Scientist: The target is a polymerase beta nucleotidyltransferase domain-containing protein from Pseudomonadota: MQRIDPRDREEIVRILAPLAQRHQAIVYLFGSRARGDARRTSDIDLAVRAAMPIPADTLAEAKQALEDSRVPFRVDLVDYETAASELRQAIDAEGVAWIG

The starting nanobody, numbered sequentially along its chain, is: QLQLVETGGGLVKPGGSLRLSCVVSGFTVDRLALAWVRQAPGKELEWVSSIDVEEGSTYYEDSVKGRFTISTDNAKNTLYLQMSSLKPEDTAVYYCARAFRSSYDDISSFSHWGQGTQVTVSS

Predicted starting complex, target first:
């Protein structure tokens, strides 16, 4: 059973692929949708991981592009390198690479 | 680019009716969640109603239940708020906004806003 509508995944990938390529980053799905226990209306939790933290203005632009998209769910985008240790542990345990 | 434009505001007597429209462009409304929010003079923004268009679910703030009806016409890409039994306390600027399904009544999460339309309920 699909955890994310393919139309929504395609839109998210289209938006994030340039950032991922520019920074040689991996983009992960994590959280309840990665675990398979998401409710129908759950947020989509994504993490970006590169060798260095993504510049703050670049990350803000990506968040804005996701908000401007046709995706009907909130997309929570975090930088792995600046995330709290609990969040990094969740991404390490559950993360599913979508880009990279 | 998603844009929202409200129309249909005006002056109406207590007990009257008015229908607000919000024309949406940039996206089709069929998968959106959309909301109406109002701001009375000197007051904070107040969530009024939301619709999850794909699921057809509608939600209302308690003070408007039974008097206001939210709907969409997907062919016209338009959101409506049918207001009836209007009271002076319904006087406000009414905004339509793009919401998300997980936070349909959380004004701080709304990503796009119209310019607002004035509704005045007065003798």
């Amino acid at each position: 059973m699909q955890r994310i509508d393919p139309r929504d995944r395609e839109e998210i990938v289209r938006i994030l692929a340039p950032l991922a390529q520019r920074h040689q980053a991996i983009v992960y799905l994590f959280g309840s949708r990665a675990r398979g226990d998401a409710r129908r209306t759950s947020d989509i939790d994504l993490a970006v991981r590169a060798a260095m933290p993504i510049p703050a203005d670049t990350l803000a632009e990506a968040k804005q592009a996701l908000e401007d998209s046709r995706v009907p769910f909130r997309v929570d985008l975090v930088d792995y390198e600046t995330a709290a240790s609990e969040l990094r542990q969740a991404i390490d345990a559950e993360g599913v690479a979508w880009i990279g | 680019q998603l844009q929202l434009v409200e129309t249909g505001g005006g002056l109406v007597k207590p007990g009257g009716s008015l229908r607000l429209s919000c024309v949406v462009s940039g996206f089709t409304v069929d998968r959106l969640a959309l909301a109406w929010v109002r701001q009375a003079p000197g007051k904070e923004l107040e969530w009024v109603s939301s619709i999850d268009v794909e699921e057809g679910s509608t939600y209302y703030e308690d003070s408007v239940k039974g008097r206001f009806t939210i709907s969409t016409d997907n062919a016209k890409n338009t959101l409506y708020l049918q207001m009836s039994s209007l009271k002076p306390e319904d006087t406000a600027v009414y905004y339509c906004a793009r919401a998300f399904r997980s936070s349909y009544d959380d004004i701080s999460s709304f990503s796009h806003w119209g310019q607002g339309t004035q509704v005045t309920v007065s003798s």

Colleague: All the structures and binding outcomes we discuss are computed, and none is measured.

Scientist: Would the F100T mutant, in CDR3, be expected to bind less well than the starting design?

Colleague: Yes, less well. The binder's Phe100 rests against the target's Phe73 and Arg74, and with threonine there is no reliable bound arrangement. A small polar side chain probably cannot stand in for the ring's broad surface.

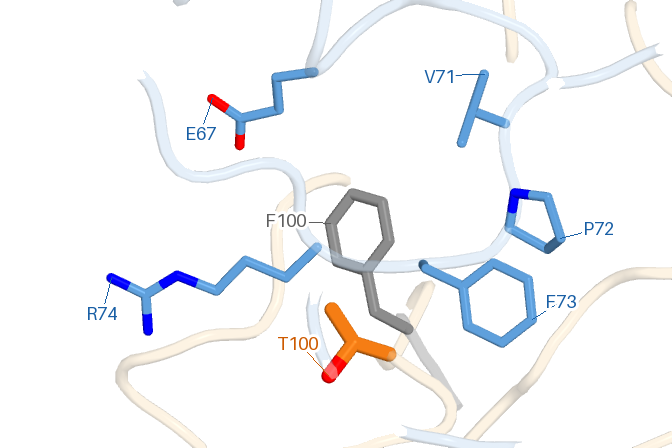
F100T is shown near target Pro72, Phe73 and Arg74, with the old side chain gray, the new one orange and target residues blue. Each close-up shows one of several predicted models, with close polar atoms joined by dashes; the text counts only contacts that most of the models share.

Scientist: How would R98I, also in CDR3, change engagement with the target?

Colleague: It is predicted to weaken engagement greatly. The binder's Arg98 hydrogen bonds to the target backbone at Glu67, Ser69 and Val71, where a helix runs into a loop. Isoleucine's side chain has no hydrogen bond donors, which may be why this mutant cannot be placed with confidence.

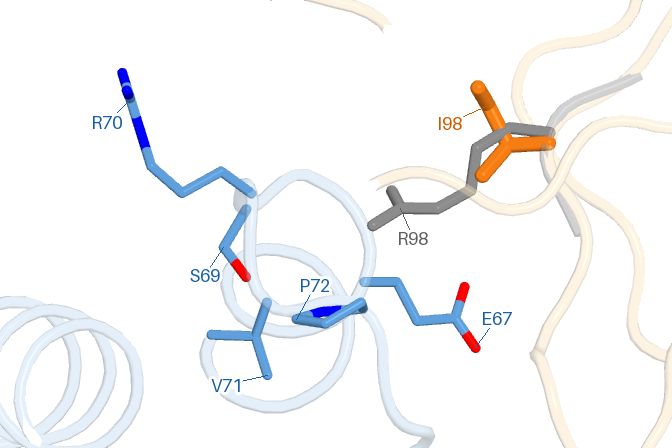
R98I is overlaid on the earlier design's pose beside target Glu67, Ser69 and Val71.

Scientist: Does R98D enhance binding?

Colleague: No, it sharply reduces predicted binding, and the pose is again uncertain. Backbone carbonyl oxygens suit a long, positive donor such as arginine. Aspartate is short and negative, so like isoleucine it presumably cannot supply those bonds.

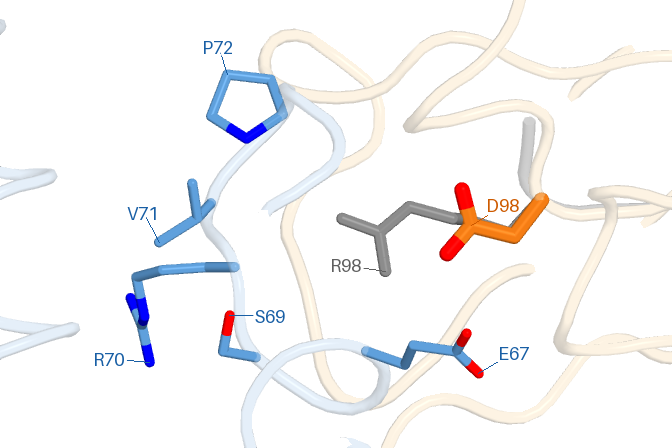
R98D is overlaid on the earlier design's pose beside target Glu67, Ser69 and Val71.

Scientist: What's the binding outcome of E55D, in CDR2?

Colleague: No meaningful shift is predicted. The binder's Glu55 lies against the target's Arg40 and forms a salt bridge with it. The shorter aspartate gives up the packing but keeps the bridge, which suggests that the charge is enough here. The starting sequence remains the working design.

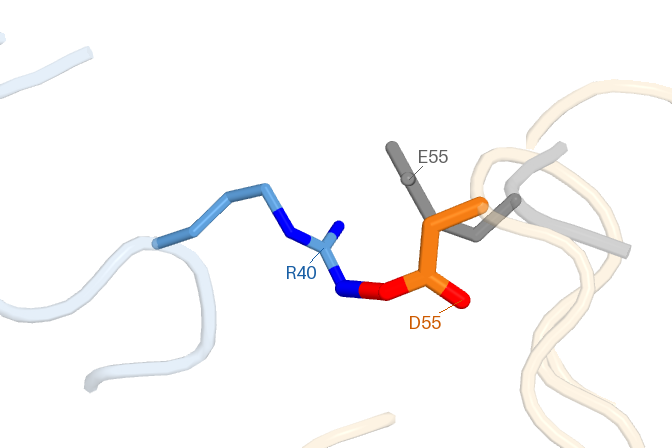
E55D is shown with target Arg40.

Scientist: Would S109M, in CDR3, bind less well than the working design?

Colleague: Yes, far less well in the prediction. The binder's Ser109 only grazes the target's Arg74, and the methionine mutant has no dependable pose. So faint a contact doesn't explain the loss, though a longer side chain might crowd the loop or alter its shape.

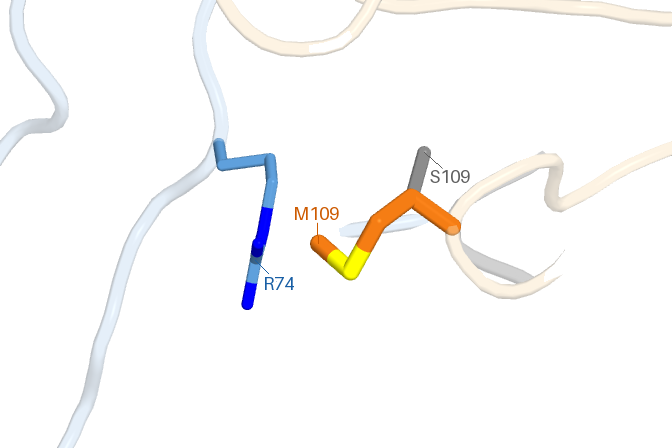
S109M is superimposed on the earlier design's pose near target Arg74.

Scientist: How would S103Y, in the same loop, change engagement?

Colleague: It weakens modelled engagement severely, leaving no convincing complex. The binder's Ser103 also just brushes the target's Arg74, so there is little direct contact to lose. Perhaps there is no room for a bulky ring, but the contacts don't settle that.

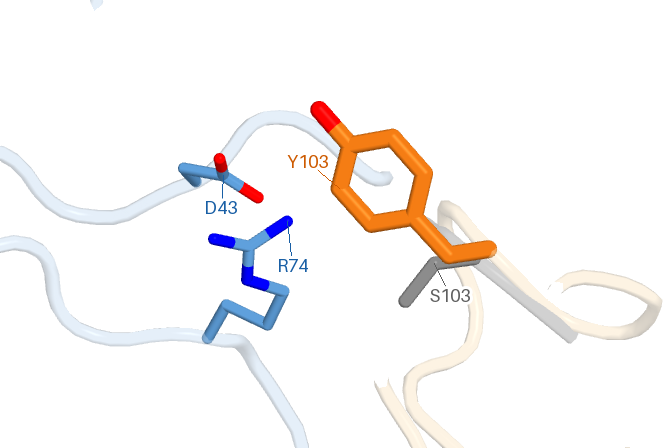
S103Y is superimposed on the earlier design's pose near target Asp43 and Arg74.

Scientist: Does R31Y, in CDR1, enhance binding?

Colleague: No, it reduces predicted binding. The binder's Arg31 forms salt bridges with the target's Asp5 and Asp8 and lies against Pro72 and Arg7, despite sharing the latter's charge. With tyrosine the placement is unclear. Losing the attraction to those acids seems to outweigh any relief from repulsion.

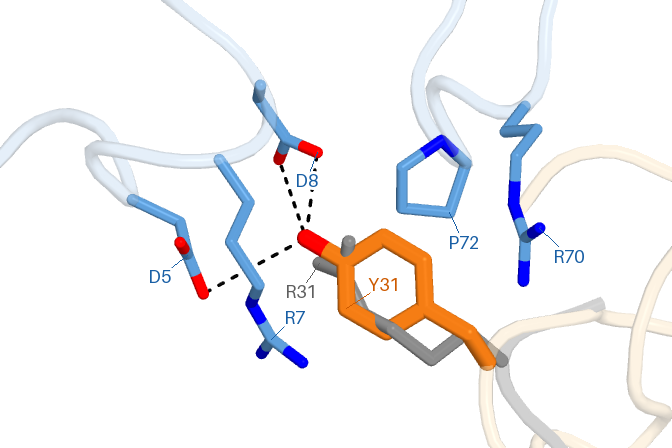
R31Y is shown with target Asp5, Arg7, Asp8 and Pro72.

Scientist: Back in CDR3, what's the binding outcome of F100V?

Colleague: A large predicted reduction, with no trustworthy pose. Valine is hydrophobic, but like threonine it is short and branched near the backbone. Together the two mutants suggest that covering the target's Phe73 and Arg74 takes the reach and flat face of a ring.

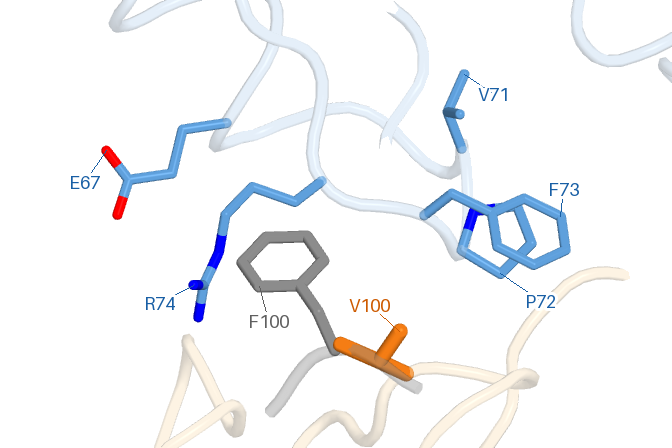
F100V is shown with target Pro72, Phe73 and Arg74.

Scientist: Would S111Y, further along CDR3, bind less well than the working design?

Colleague: Yes, it is expected to bind much less well. The binder's Ser111 has only marginal contact with Glu67, on a target helix, and the tyrosine mutant finds no clear fit. As with the other serine replacements, added bulk is a plausible cause that the contacts cannot confirm.

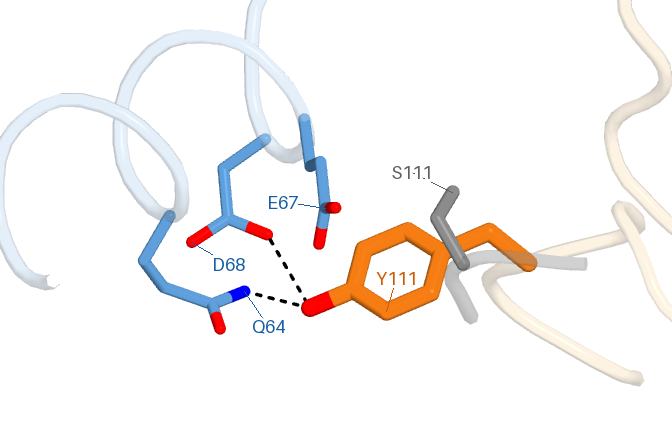
S111Y is shown with target Gln64, Glu67 and Asp68.

Scientist: How would F27R, in CDR1, change engagement?

Colleague: Computed engagement becomes far weaker. The binder's Phe27 lies along the target's Asp68, Ser69 and Arg70, whereas the arginine mutant cannot be positioned reliably. A positive charge close to Arg70 may be the difficulty.

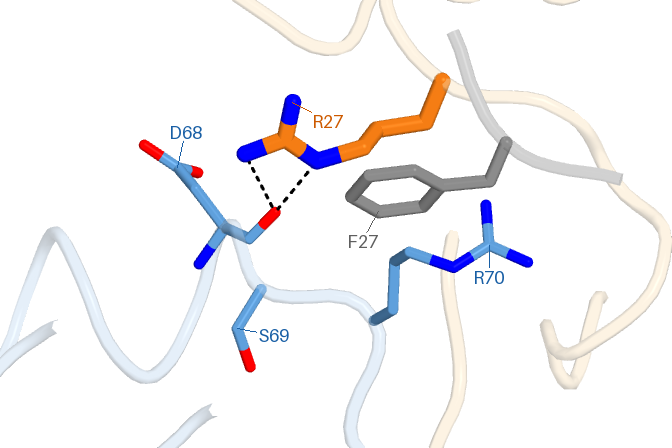
F27R is shown with target Asp68, Ser69 and Arg70.

Scientist: Does R101Y, in CDR3, enhance binding?

Colleague: Yes, it enhances predicted binding, and this mutant becomes the working design. The binder's Arg101 packs against the target's Thr41, Pro72 and Phe73, with a main-chain hydrogen bond to Pro72. Tyrosine loses that bond but keeps the packing and extends it to Arg40.

Elsewhere, binder Glu54 gains a salt bridge to target Arg40 and binder Phe100 meets target Pro72, while binder Arg31 loses its bridge to target Asp5. A neutral ring probably suits this proline and phenylalanine patch, and it avoids putting a positive charge near Arg40.

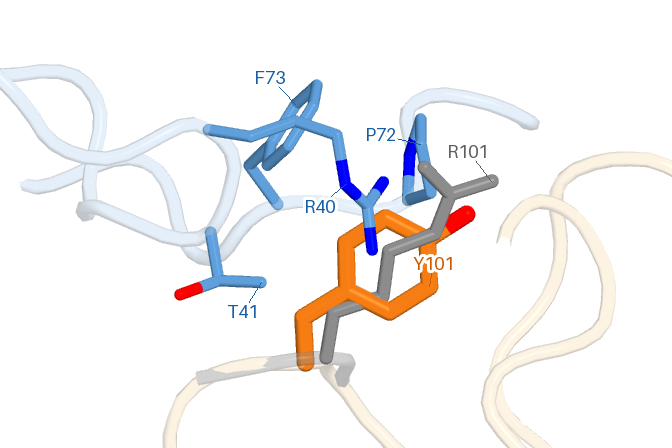
R101Y is shown with target Arg40, Thr41, Pro72 and Phe73.

Scientist: With Tyr101 in place, what's the binding outcome of L34M, in CDR1?

Colleague: No meaningful shift in the prediction. Neither leucine nor methionine makes lasting contact with the target from here, so exchanging these similarly sized hydrophobic residues appears to matter little. The working design keeps Leu34.

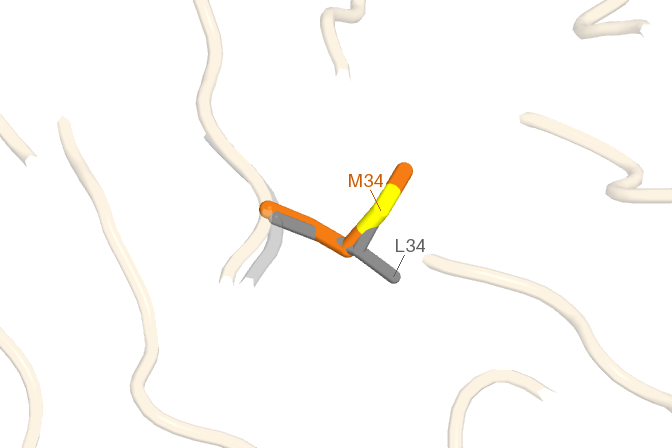
L34M is shown with no target residue near enough to draw.

Scientist: Would D52F, in CDR2, bind less well than the working design?

Colleague: No, it is predicted to bind about as well, and it isn't carried forward. In the working design, Asp52 has a salt bridge to the target's Arg40, while phenylalanine merely skims Arg40 and Thr41. Binder Glu54 switches its bridge from target Arg40 to Arg7, and binder Phe27 and Arg31 regain contact with target Asp68 and Asp5, respectively. Those gains may offset the losses.

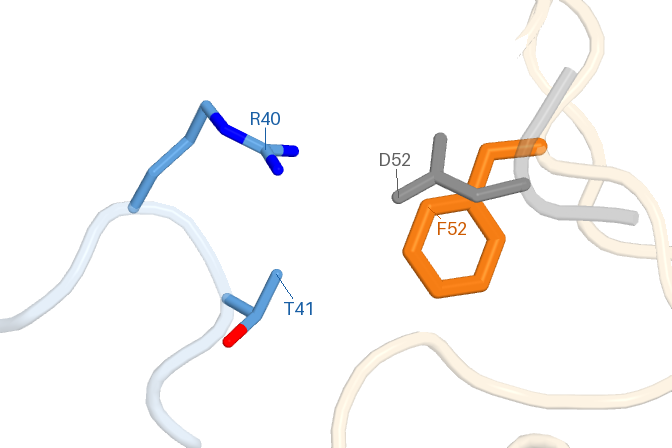
D52F is shown with target Arg40 and Thr41.

Scientist: Does E54H, in the same loop, enhance binding?

Colleague: No, predicted binding falls steeply, and no well-defined complex emerges. The binder's Glu54 pairs with the target's Arg40, and histidine lacks the negative charge to do so. It couldn't form the alternative bridge to target Arg7 either, which may add to the cost.

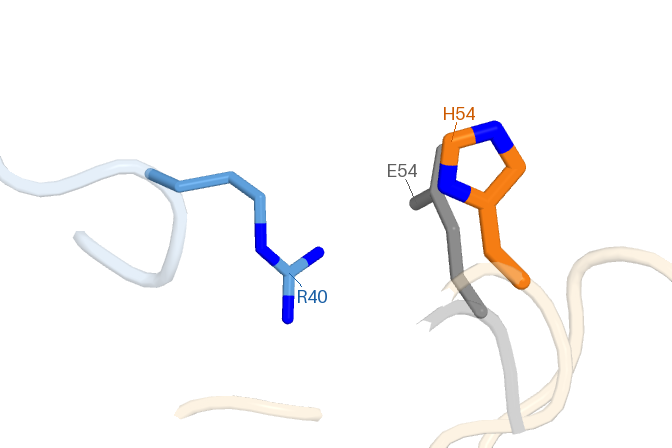
E54H is shown with target Arg40.

Scientist: And does D52S enhance binding?

Colleague: No, it reduces modelled binding. The bridge from binder Asp52 to target Arg40 disappears, and serine makes no stable contact. As with phenylalanine, binder Glu54 turns from target Arg40 to Arg7, and binder Arg31 recovers target Asp5. Since phenylalanine is tolerated, lost charge cannot be the whole explanation; the ring may compensate in a way serine cannot.

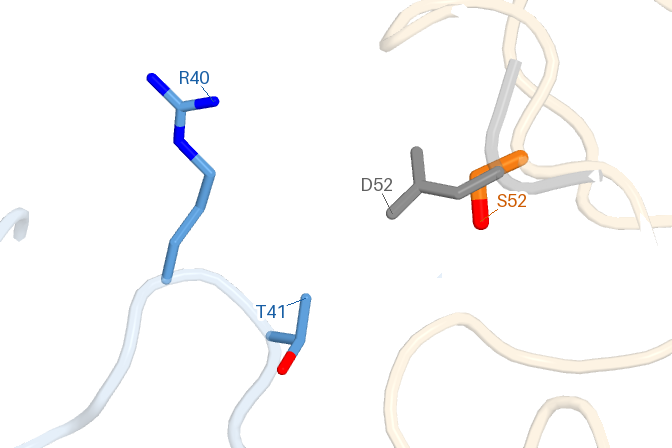
D52S is shown with target Arg40 and Thr41.

Scientist: What's the binding outcome of F27Q, in CDR1?

Colleague: A predicted improvement, so it joins R101Y in the working design. The binder trades phenylalanine's packing against the target's Ser69 and Arg70 for a glutamine hydrogen bond to the Ser69 backbone. Binder His112 also regains its hydrogen bond to target Asp68, although binder Arg98 loses its bond to Ser69 and Phe100 leaves target Pro72. Given the arginine result, this site seems to welcome a polar group provided it isn't positive.

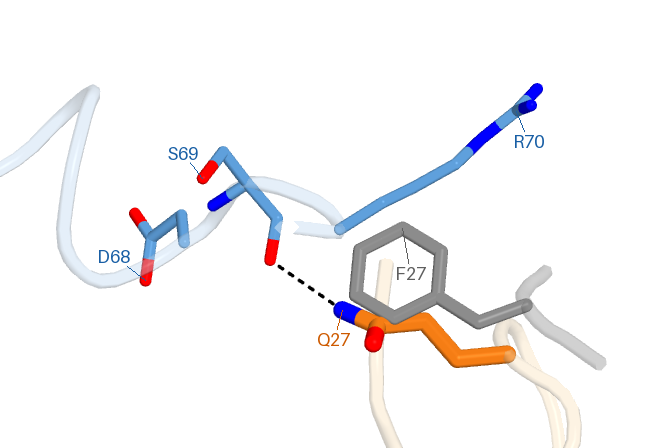
F27Q is shown with target Asp68, Ser69 and Arg70.

Scientist: Would E55D, now added to F27Q/R101Y, bind less well than the working design?

Colleague: No, it is predicted to bind better, and it is kept. Aspartate again preserves the salt bridge to the target's Arg40 and gives up the packing, but this time the binder's Glu54 settles against Arg40. The shorter side chain may make room for its neighbour, which has no bridge to Arg40 in the starting design. A replacement that is neutral in one background can help in another.

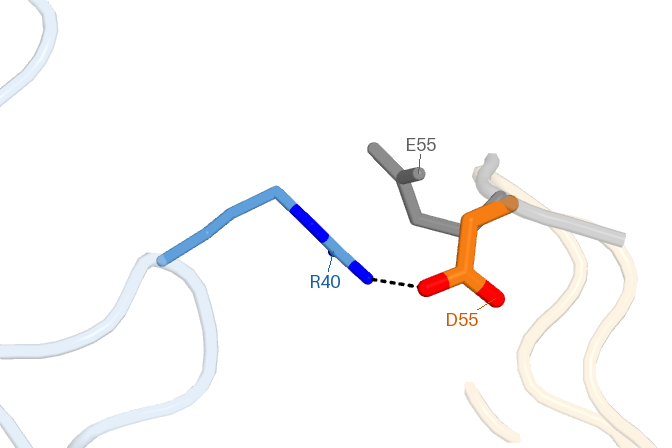
E55D is shown beside target Arg40.

Scientist: How would D52S change engagement now that Asp55 is present?

Colleague: It greatly weakens predicted engagement, so Asp52 stays. Serine again forfeits the bridge to the target's Arg40 and holds no contact of its own. Binder Glu54 abandons Arg40 for target Arg7, and binder Gln27 loses its bond to target Ser69. Binder Arg31 gains packing against Arg7 and binder Arg98 bonds to Ser69 again, but apparently that is too little. Asp52 may help keep the acidic loop gathered around Arg40.

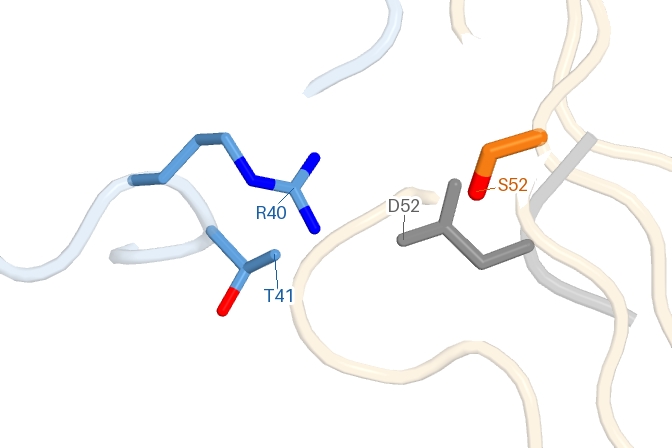
D52S is shown beside target Arg40 and Thr41.

Scientist: Which design ranks highest overall?

Colleague: F27Q/E55D/R101Y, which is predicted to bind far better than the start and has a confidently modelled interface. Its sequence is: QLQLVETGGGLVKPGGSLRLSCVVSGQTVDRLALAWVRQAPGKELEWVSSIDVEDGSTYYEDSVKGRFTISTDNAKNTLYLQMSSLKPEDTAVYYCARAFYSSYDDISSFSHWGQGTQVTVSS

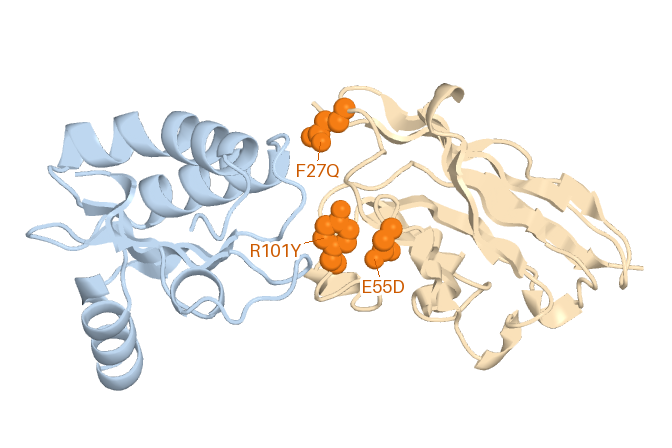
The whole final complex is shown with the target pale blue, the binder pale orange and the F27Q/E55D/R101Y side chains as orange spheres.

Scientist: So what does this target want from a binder?

Colleague: In CDR3, the predictions favor aromatic rings at 100 and 101 over the target's loop from Pro72 to Arg74, and Arg98 donating hydrogen bonds to the target backbone at Glu67 and Val71. Binder Ser102 and His112 hydrogen bond to target Asp43 and Asp68, though no mutant tests them.

In CDR2, they favor the acids Asp52, Glu54 and Asp55 around the target's Arg40, with phenylalanine tolerated at 52 in the one background tried. In CDR1, they favor a neutral, polar Gln27 for the target's Ser69 backbone and a positive Arg31 for its Asp8.

They argue against short branched residues at binder position 100, isoleucine or aspartate at 98, arginine at 27, tyrosine at 31, serine at 52 and histidine at 54. They also disfavor bulky replacements for the serines at 103, 109 and 111, so a lightly contacting position should not be mistaken for spare room.